A lysine on one of the target's helices lay in the middle of the site, where both chains of the starting antibody Fv met it. The target was the beta subunit of a geranylgeranyltransferase or farnesyltransferase from Rhodopirellula maiorica, possibly just one domain of it. All structures and binding effects here were computed, and only experiments could confirm them.

Target sequence: MDHTATIEFLSEMQSDEGGMTANTRIPFADLLSTCTGLITLVDLDATSVVNVGAMQKYARMMQRSPGGFVGLSLDDTTDVEYTFYGIASLALCESVIQG

Starting Fv: VH: EVQLQESGPSLVKPSQTLSLTCSVTGDTSKYVAWSWIRKFPGNKLEYMGYIFNTGVSDYHPSLKSRISITRDTSKNQYYLQLNSVTTEDTATYYCASDDLDVWGAGTTVTVSS VL: DIVLTQSPATLSVTPGDSVSLSCRASQSINKNLHWYQQKSHESPRLLIKYASTLVSGIPSRFSGSGSGTDFTLSINSVETEDFGMYFCQQDYSALYTFGGGTKLEIK

Co-folded model of the target and the binder:
Amino acid sequence: MDHTATIEFLSEMQSDEGGMTANTRIPFADLLSTCTGLITLVDLDATSVVNVGAMQKYARMMQRSPGGFVGLSLDDTTDVEYTFYGIASLALCESVIQG
Amino acid sequence: EVQLQESGPSLVKPSQTLSLTCSVTGDTSKYVAWSWIRKFPGNKLEYMGYIFNTGVSDYHPSLKSRISITRDTSKNQYYLQLNSVTTEDTATYYCASDDLDVWGAGTTVTVSS
Amino acid sequence: DIVLTQSPATLSVTPGDSVSLSCRASQSINKNLHWYQQKSHESPRLLIKYASTLVSGIPSRFSGSGSGTDFTLSINSVETEDFGMYFCQQDYSALYTFGGGTKLEIK
Repeated sequence: MDHTATIEFLSEMQSDEGGMTANTRIPFADLLSTCTGLITLVDLDATSVVNVGAMQKYARMMQRSPGGFVGLSLDDTTDVEYTFYGIASLALCESVIQG
Repeated sequence: EVQLQESGPSLVKPSQTLSLTCSVTGDTSKYVAWSWIRKFPGNKLEYMGYIFNTGVSDYHPSLKSRISITRDTSKNQYYLQLNSVTTEDTATYYCASDDLDVWGAGTTVTVSS
Repeated sequence: DIVLTQSPATLSVTPGDSVSLSCRASQSINKNLHWYQQKSHESPRLLIKYASTLVSGIPSRFSGSGSGTDFTLSINSVETEDFGMYFCQQDYSALYTFGGGTKLEIK
């Protein structure tokens, strides 16, 4: 199966924040898109098309002091679902960086 | 455009805590984090760590047990504390933007009895 | 830690010479490698970002190449203002590291 178009689409989703956006029209990254996009690139053996270090920083920036993660940089409410995406994103980034 | 300036003591005694301030002026709107770097007398650079505008920080493992980076958002100031210093901590200390594109002028700290 | 090894430690050249400085990473870092110049009594100055992108305002005699583990900074026809220290830096991980530096000095 040729995944070239899928990889190209995902390579365009990384924003200046370092995370991934849901599509080319949305200017803000979010943890759901970041986590699911990174999982897909890992499965396709194509993580080289994104800046994983920037993604790692993005996911850390979403963490809040008592624990938990927010889904968007302007959001200040943590929840369980975004906490999962934050932890998963960090684990995936660390796995890619460690090789 | 943004400018950074380090300040603090130039001489610290061994076993004391080194405390430095990074003052940031200008348009900070495109920056989300700030870094501390030091240069040793042999021209070796060491990245020490960073702090996000949210207050979340992280440090290089070699320093983790004795470093703290904090901030005061109302003053646009970022602080470095390095505990239990030795003569090996003698260096020029820099703060910089997260992308390491904009650097302060640096402040030289000597650790000596 | 991702270790960056720069070679040579010192390069002695005459103005007008062309030189290449090497930076080797302990693991693949894709193109997450940046080059800095530091002259005496100055702060580091970013020259090249992402292995090969020349920073605005940097003379075109500077260029960078490489990907993965092996990276090169090239200076075509060294000028007297180019002497000083050169460092590579990686941001493949959020905790950056620097190479040990190459000193470019007049022969």

Numbering is sequential along each chain, with H: marking the heavy chain, L: the light chain and no prefix the target. The lysine, K57, formed a salt bridge with H:D98 and was surrounded by H:Y50, H:F52 and L:Y96. Nearby, R60 paired with H:D58, while CDR-L3 ran past G53, Q56 and I97.

## Round 1: H:Y50T

H:Y50, in CDR-H2, lay against K57 and hydrogen-bonded to R60. Replacing it with threonine was predicted to boost binding, and the variant became the running best. The threonine made no persistent target contact, and H:V32 and H:D98 stopped packing against M61 and K57, respectively. The contacts offered no explanation, though the ring may have crowded this spot.

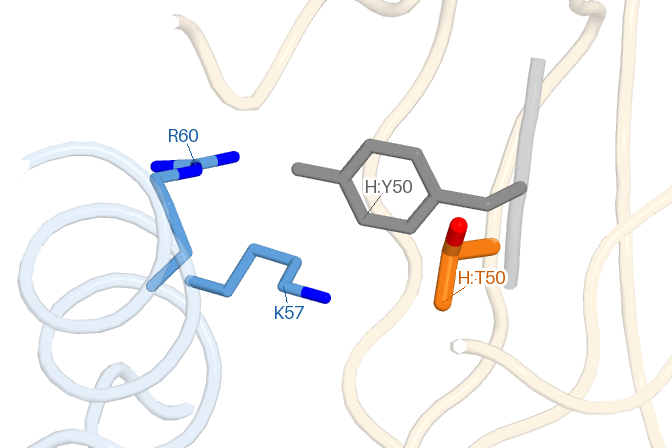
H:Y50T beside K57 and R60, with the old side chain gray, the new one orange and target residues blue. The close-ups each come from a single predicted structure, whose polar contacts are dashed; the discussion ignores those that don't recur across predictions.

## Round 2: H:S57G and H:D58E

In the same loop, H:S57 only grazed R60, whereas H:D58 packed and formed a salt bridge with it. With glycine and glutamate in their places, computed binding went down sharply, and no reliable pose emerged. Glutamate's extra length could have misplaced the charge, or glycine could have loosened the loop.

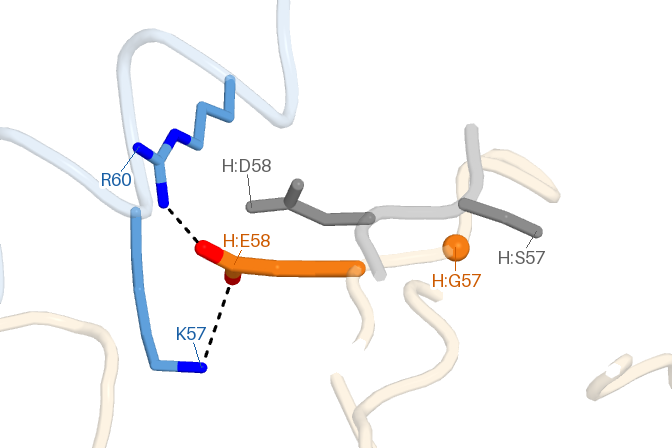
H:S57G and H:D58E near K57 and R60.

## Round 3: L:Y96Q

L:Y96, in CDR-L3, both flanked and hydrogen-bonded to K57. The glutamine variant was far less likely to bind, by the model, and could not be placed with confidence. A flexible amide may have been a poor neighbor for the lysine's hydrocarbon stem.

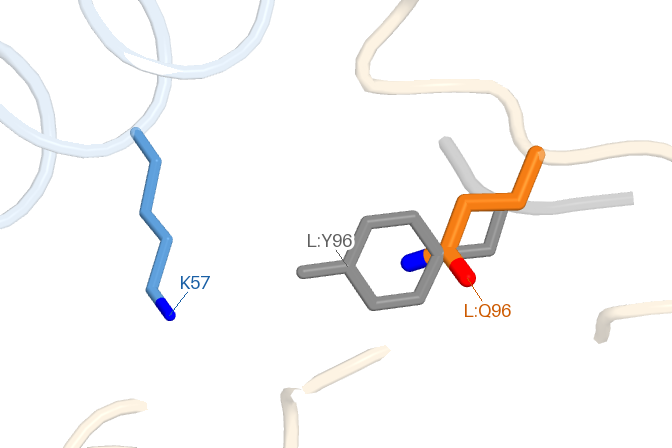
L:Y96Q next to K57.

## Round 4: H:F52M and L:Y96Q

The same glutamine was combined with methionine in place of H:F52, whose ring rested on K57 and M61. The pair was predicted to bind much worse than the running best, with no dependable pose. Since L:Y96Q had done that alone, little could be learned about methionine.

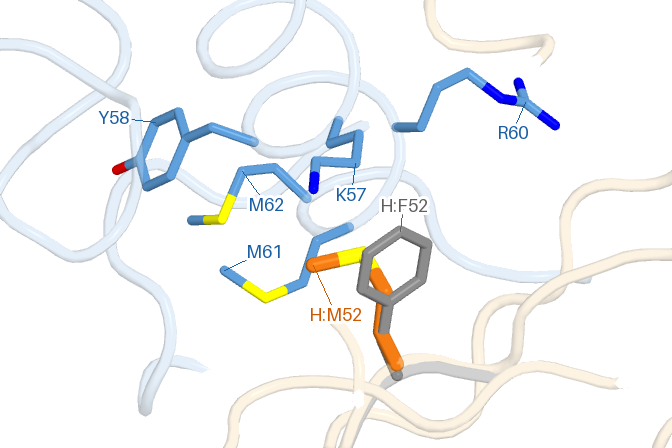
H:F52M near K57, R60 and M61, with the variant overlaid on the earlier pose.

## Round 5: H:D58R and L:Y50H

These substitutions reversed the charge of R60's partner, H:D58, and replaced L:Y50, which hydrogen-bonded to N51 from CDR-L2. They were predicted to diminish binding greatly, leaving the pose uncertain. Repulsion between arginines was a plausible cause, but the histidine's share was unknown.

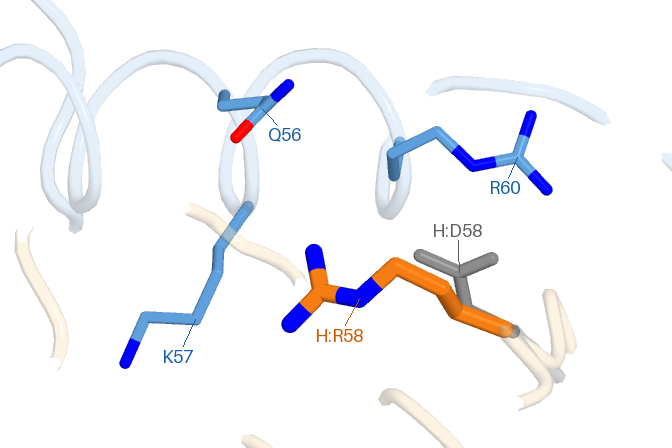
H:D58R near Q56, K57 and R60, with the variant overlaid on the earlier pose.

## Round 6: L:Y92L and L:S93T

Both original CDR-L3 residues leaned on I97, and L:Y92 also made a backbone-to-backbone hydrogen bond with G53. Computed binding fell steeply with leucine and threonine there. No convincing pose remained, perhaps because the ring's broad face was gone or the added methyl crowded I97.

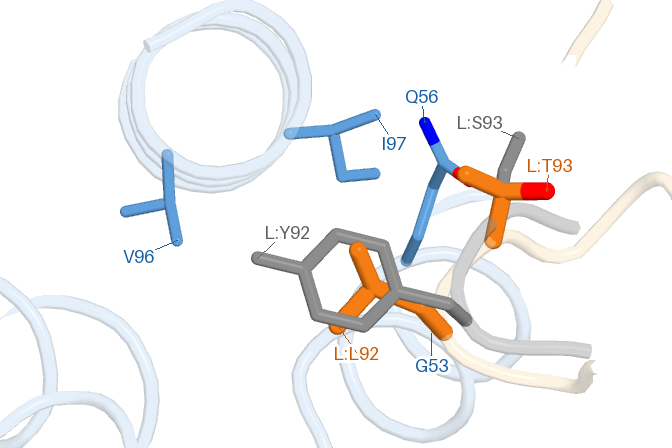
L:Y92L and L:S93T near G53, Q56, V96 and I97.

## Round 7: H:F52L and H:V56N

H:F52 sat on K57 and M61, while H:V56 merely brushed R60, M61, Q63 and R64. With leucine and asparagine, the Fv was predicted to bind far better, and it became the running best.

H:L52 packed against E17 and M61. H:N56 nestled against M61, M62 and S73, hydrogen-bonding to R64 and the S73 backbone. Elsewhere, H:V32 reached D16 and E17 and H:T50 hydrogen-bonded to K57, although L:N32 lost its bond to N51. The amide probably satisfied polar groups that valine could not, and the smaller leucine may have let the loop settle in, but neither substitution was tested alone.

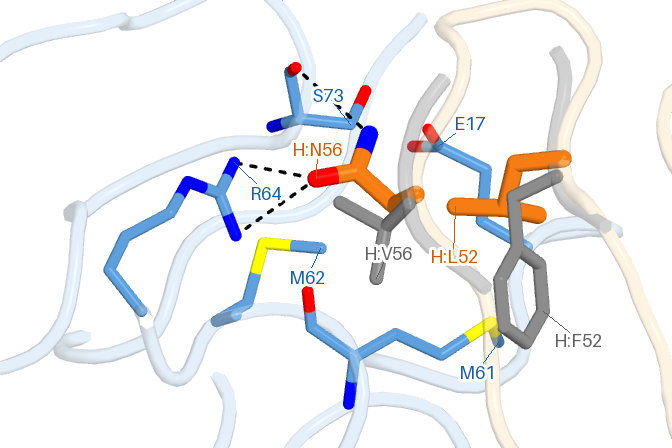
H:F52L and H:V56N among E17, M61, M62, R64 and S73, with the old binder overlaid on the new pose.

## Round 8: H:T54S and L:D91Y

H:T54, in CDR-H2, packed against the target loop at S73 and L74, and L:D91, in CDR-L3, hydrogen-bonded to N51. Changing them to serine and tyrosine made binding much less likely, by the model, and gave no trustworthy pose. Either losing a methyl beside L74 or forcing a ring into a small polar site could have been responsible.

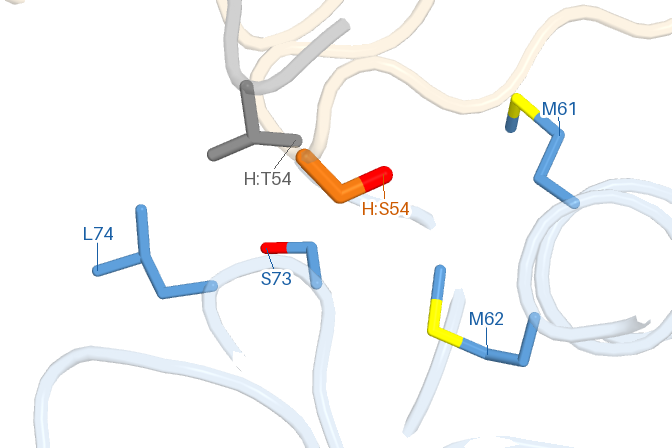
H:T54S near M61, M62, S73 and L74, with the variant overlaid on the earlier pose.

## Round 9: H:T50Y

By now H:T50 both packed against K57 and hydrogen-bonded to it. Restoring the original tyrosine sent computed binding far down. The ring touched K57 without the hydrogen bond, and the pose shifted: H:V32 traded D16 and E17 for M61, and H:L52 left E17 for K57 and R60. The bulk apparently pushed the heavy chain out of its newer seat.

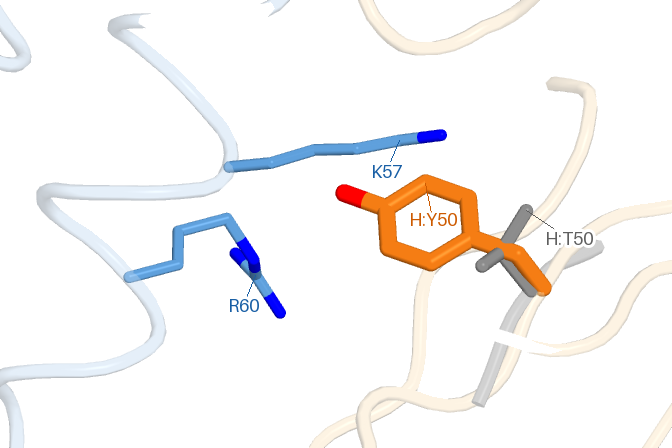
H:T50Y beside K57 and R60, with the old binder overlaid on the new pose.

## Round 10: H:T54N

This time H:T54, the neighbor of S73 and L74, was changed alone. Asparagine was predicted to diminish binding severely. It hydrogen-bonded to the backbone of R60 and Q63 in a shifted pose, while H:V32 lost D16 and E17 and H:T50 lost its bond to K57. The new bonds seemingly came at the cost of the wider fit.

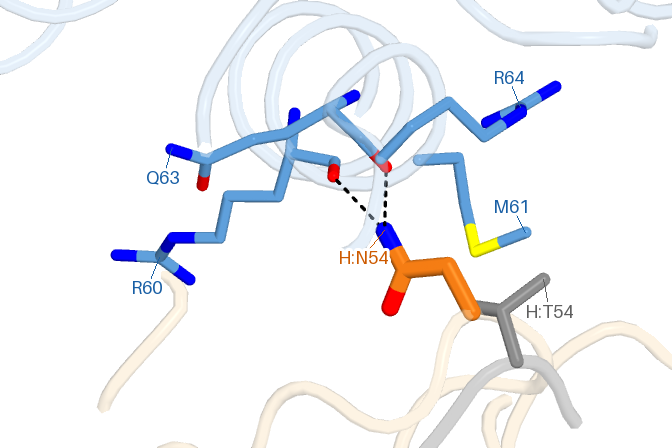
H:T54N near R60, M61, Q63 and R64, with the old binder overlaid on the new pose.

## Round 11: L:Y92F and L:Y96T

L:Y92 engaged G53 and I97 and hydrogen-bonded to the V96 backbone, while L:Y96 still packed against and bonded to K57. The variant with phenylalanine and threonine was more likely to bind, by the model, and took over as the running best.

L:F92 kept G53 and I97 but gave up V96, and L:T96 had no lasting target contact. The lost contacts did not explain the gain, and neither substitution was isolated. Tyrosine at L:96 was evidently dispensable here, so the earlier result may have reflected glutamine itself or the different heavy chain.

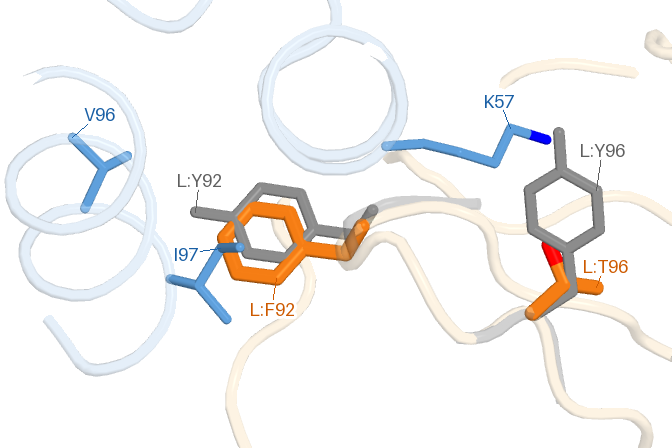
L:Y92F and L:Y96T near K57, V96 and I97.

## Round 12: H:T50F

Phenylalanine replaced the threonine that lay against K57 and hydrogen-bonded to it. The predicted result was far worse binding, without a credible pose. Taken with the tyrosine results, this pointed to the ring itself as the problem.

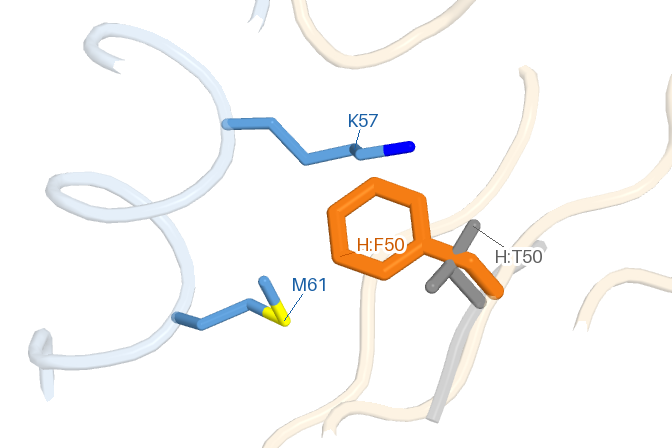
H:T50F near K57 and M61, with the variant overlaid on the earlier pose.

## Round 13: H:L52I

H:L52, which spanned E17 and M61, was exchanged for its isomer. Computed binding went down. Isoleucine held M61 but missed E17, and H:N56 lost M62, although H:T50 picked up M61. Branching nearer the backbone probably fitted this space less well.

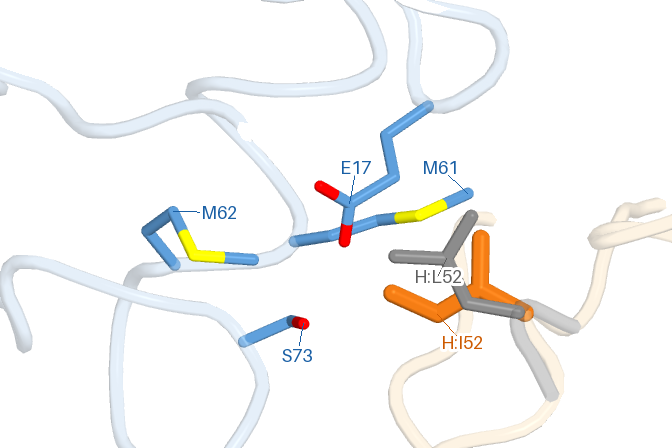
H:L52I among E17, M61, M62 and S73.

## Round 14: H:Y59Q and L:A94D

H:Y59, in CDR-H2, hardly reached R60, whereas L:A94, in CDR-L3, tucked against Q56 and K57 with a backbone hydrogen bond to Q56. Glutamine and aspartate were predicted to diminish binding heavily, and no pose was well supported. Even beside a lysine, a carboxylate may have been too large and costly to bury, though the glutamine could also have contributed.

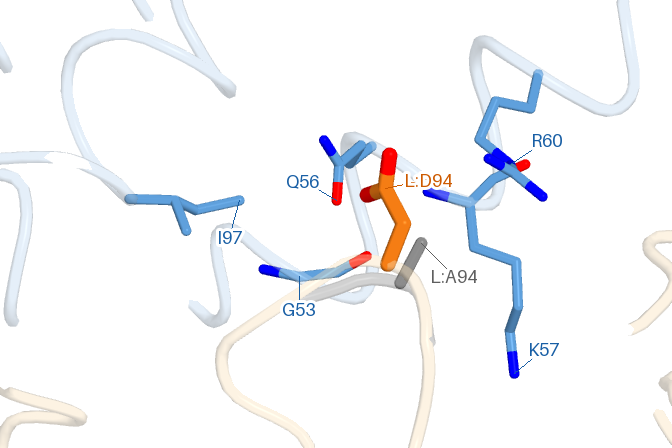
L:A94D near Q56, K57 and R60, with the variant overlaid on the earlier pose.

## Round 15: L:F92L

L:F92 packed on I97 and shared a backbone hydrogen bond with G53. With leucine there, the Fv was predicted to bind much worse. Leucine only skimmed V52, G53 and I97, while across the interface H:T50 lost its bond to K57 and H:N56 its packing on S73. The ring likely steadied the whole pose, consistent with round 6.

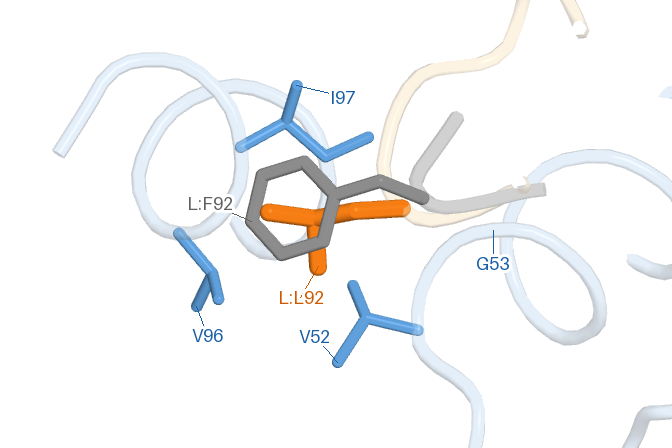
L:F92L near V52, G53, V96 and I97.

## The final design and what the target wants

The best design overall came from round 11 and carried H:Y50T, H:F52L, H:V56N, L:Y92F and L:Y96T. It was predicted to bind far better than the start, with a confidently modelled interface.

Final Fv: VH: EVQLQESGPSLVKPSQTLSLTCSVTGDTSKYVAWSWIRKFPGNKLEYMGTILNTGNSDYHPSLKSRISITRDTSKNQYYLQLNSVTTEDTATYYCASDDLDVWGAGTTVTVSS VL: DIVLTQSPATLSVTPGDSVSLSCRASQSINKNLHWYQQKSHESPRLLIKYASTLVSGIPSRFSGSGSGTDFTLSINSVETEDFGMYFCQQDFSALTTFGGGTKLEIK

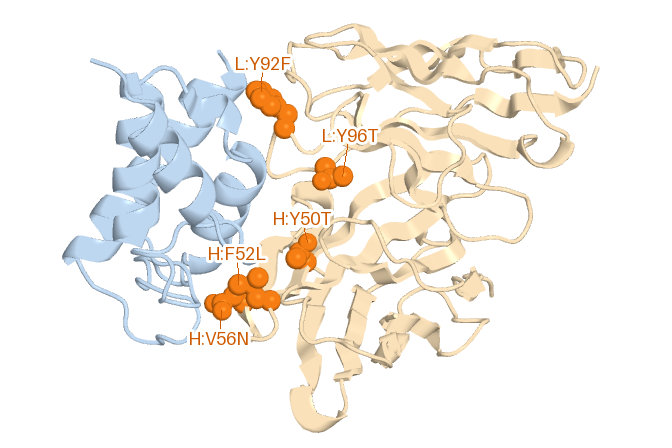
The whole final complex, with the target pale blue, the binder pale orange and side chains that differ from the start as orange spheres.

Around K57, the predictions favored a small hydroxyl-bearing residue at H:50, alongside the retained H:D98 salt bridge and the aspartate at H:58 facing R60. In the rest of CDR-H2, they favored leucine at H:52 against E17 and M61, threonine at H:54 against S73 and L74, and asparagine at H:56 bonding to R64 and S73. On the light chain, they favored an aromatic ring at L:92 over I97, with small residues at L:93, L:94 and L:96, although the evidence for those small residues, like that for H:56 and H:58, came from paired substitutions.

The models argued against rings at H:50, isoleucine at H:52, asparagine at H:54, leucine at L:92 and, in the setting tested, glutamine at L:96. More tentatively, they disfavored a longer or positive side chain at H:58, bulk at L:91 and charge at L:94. Overall, they favored side chains that let both antibody chains sit against the target together, even at the price of an individual hydrogen bond.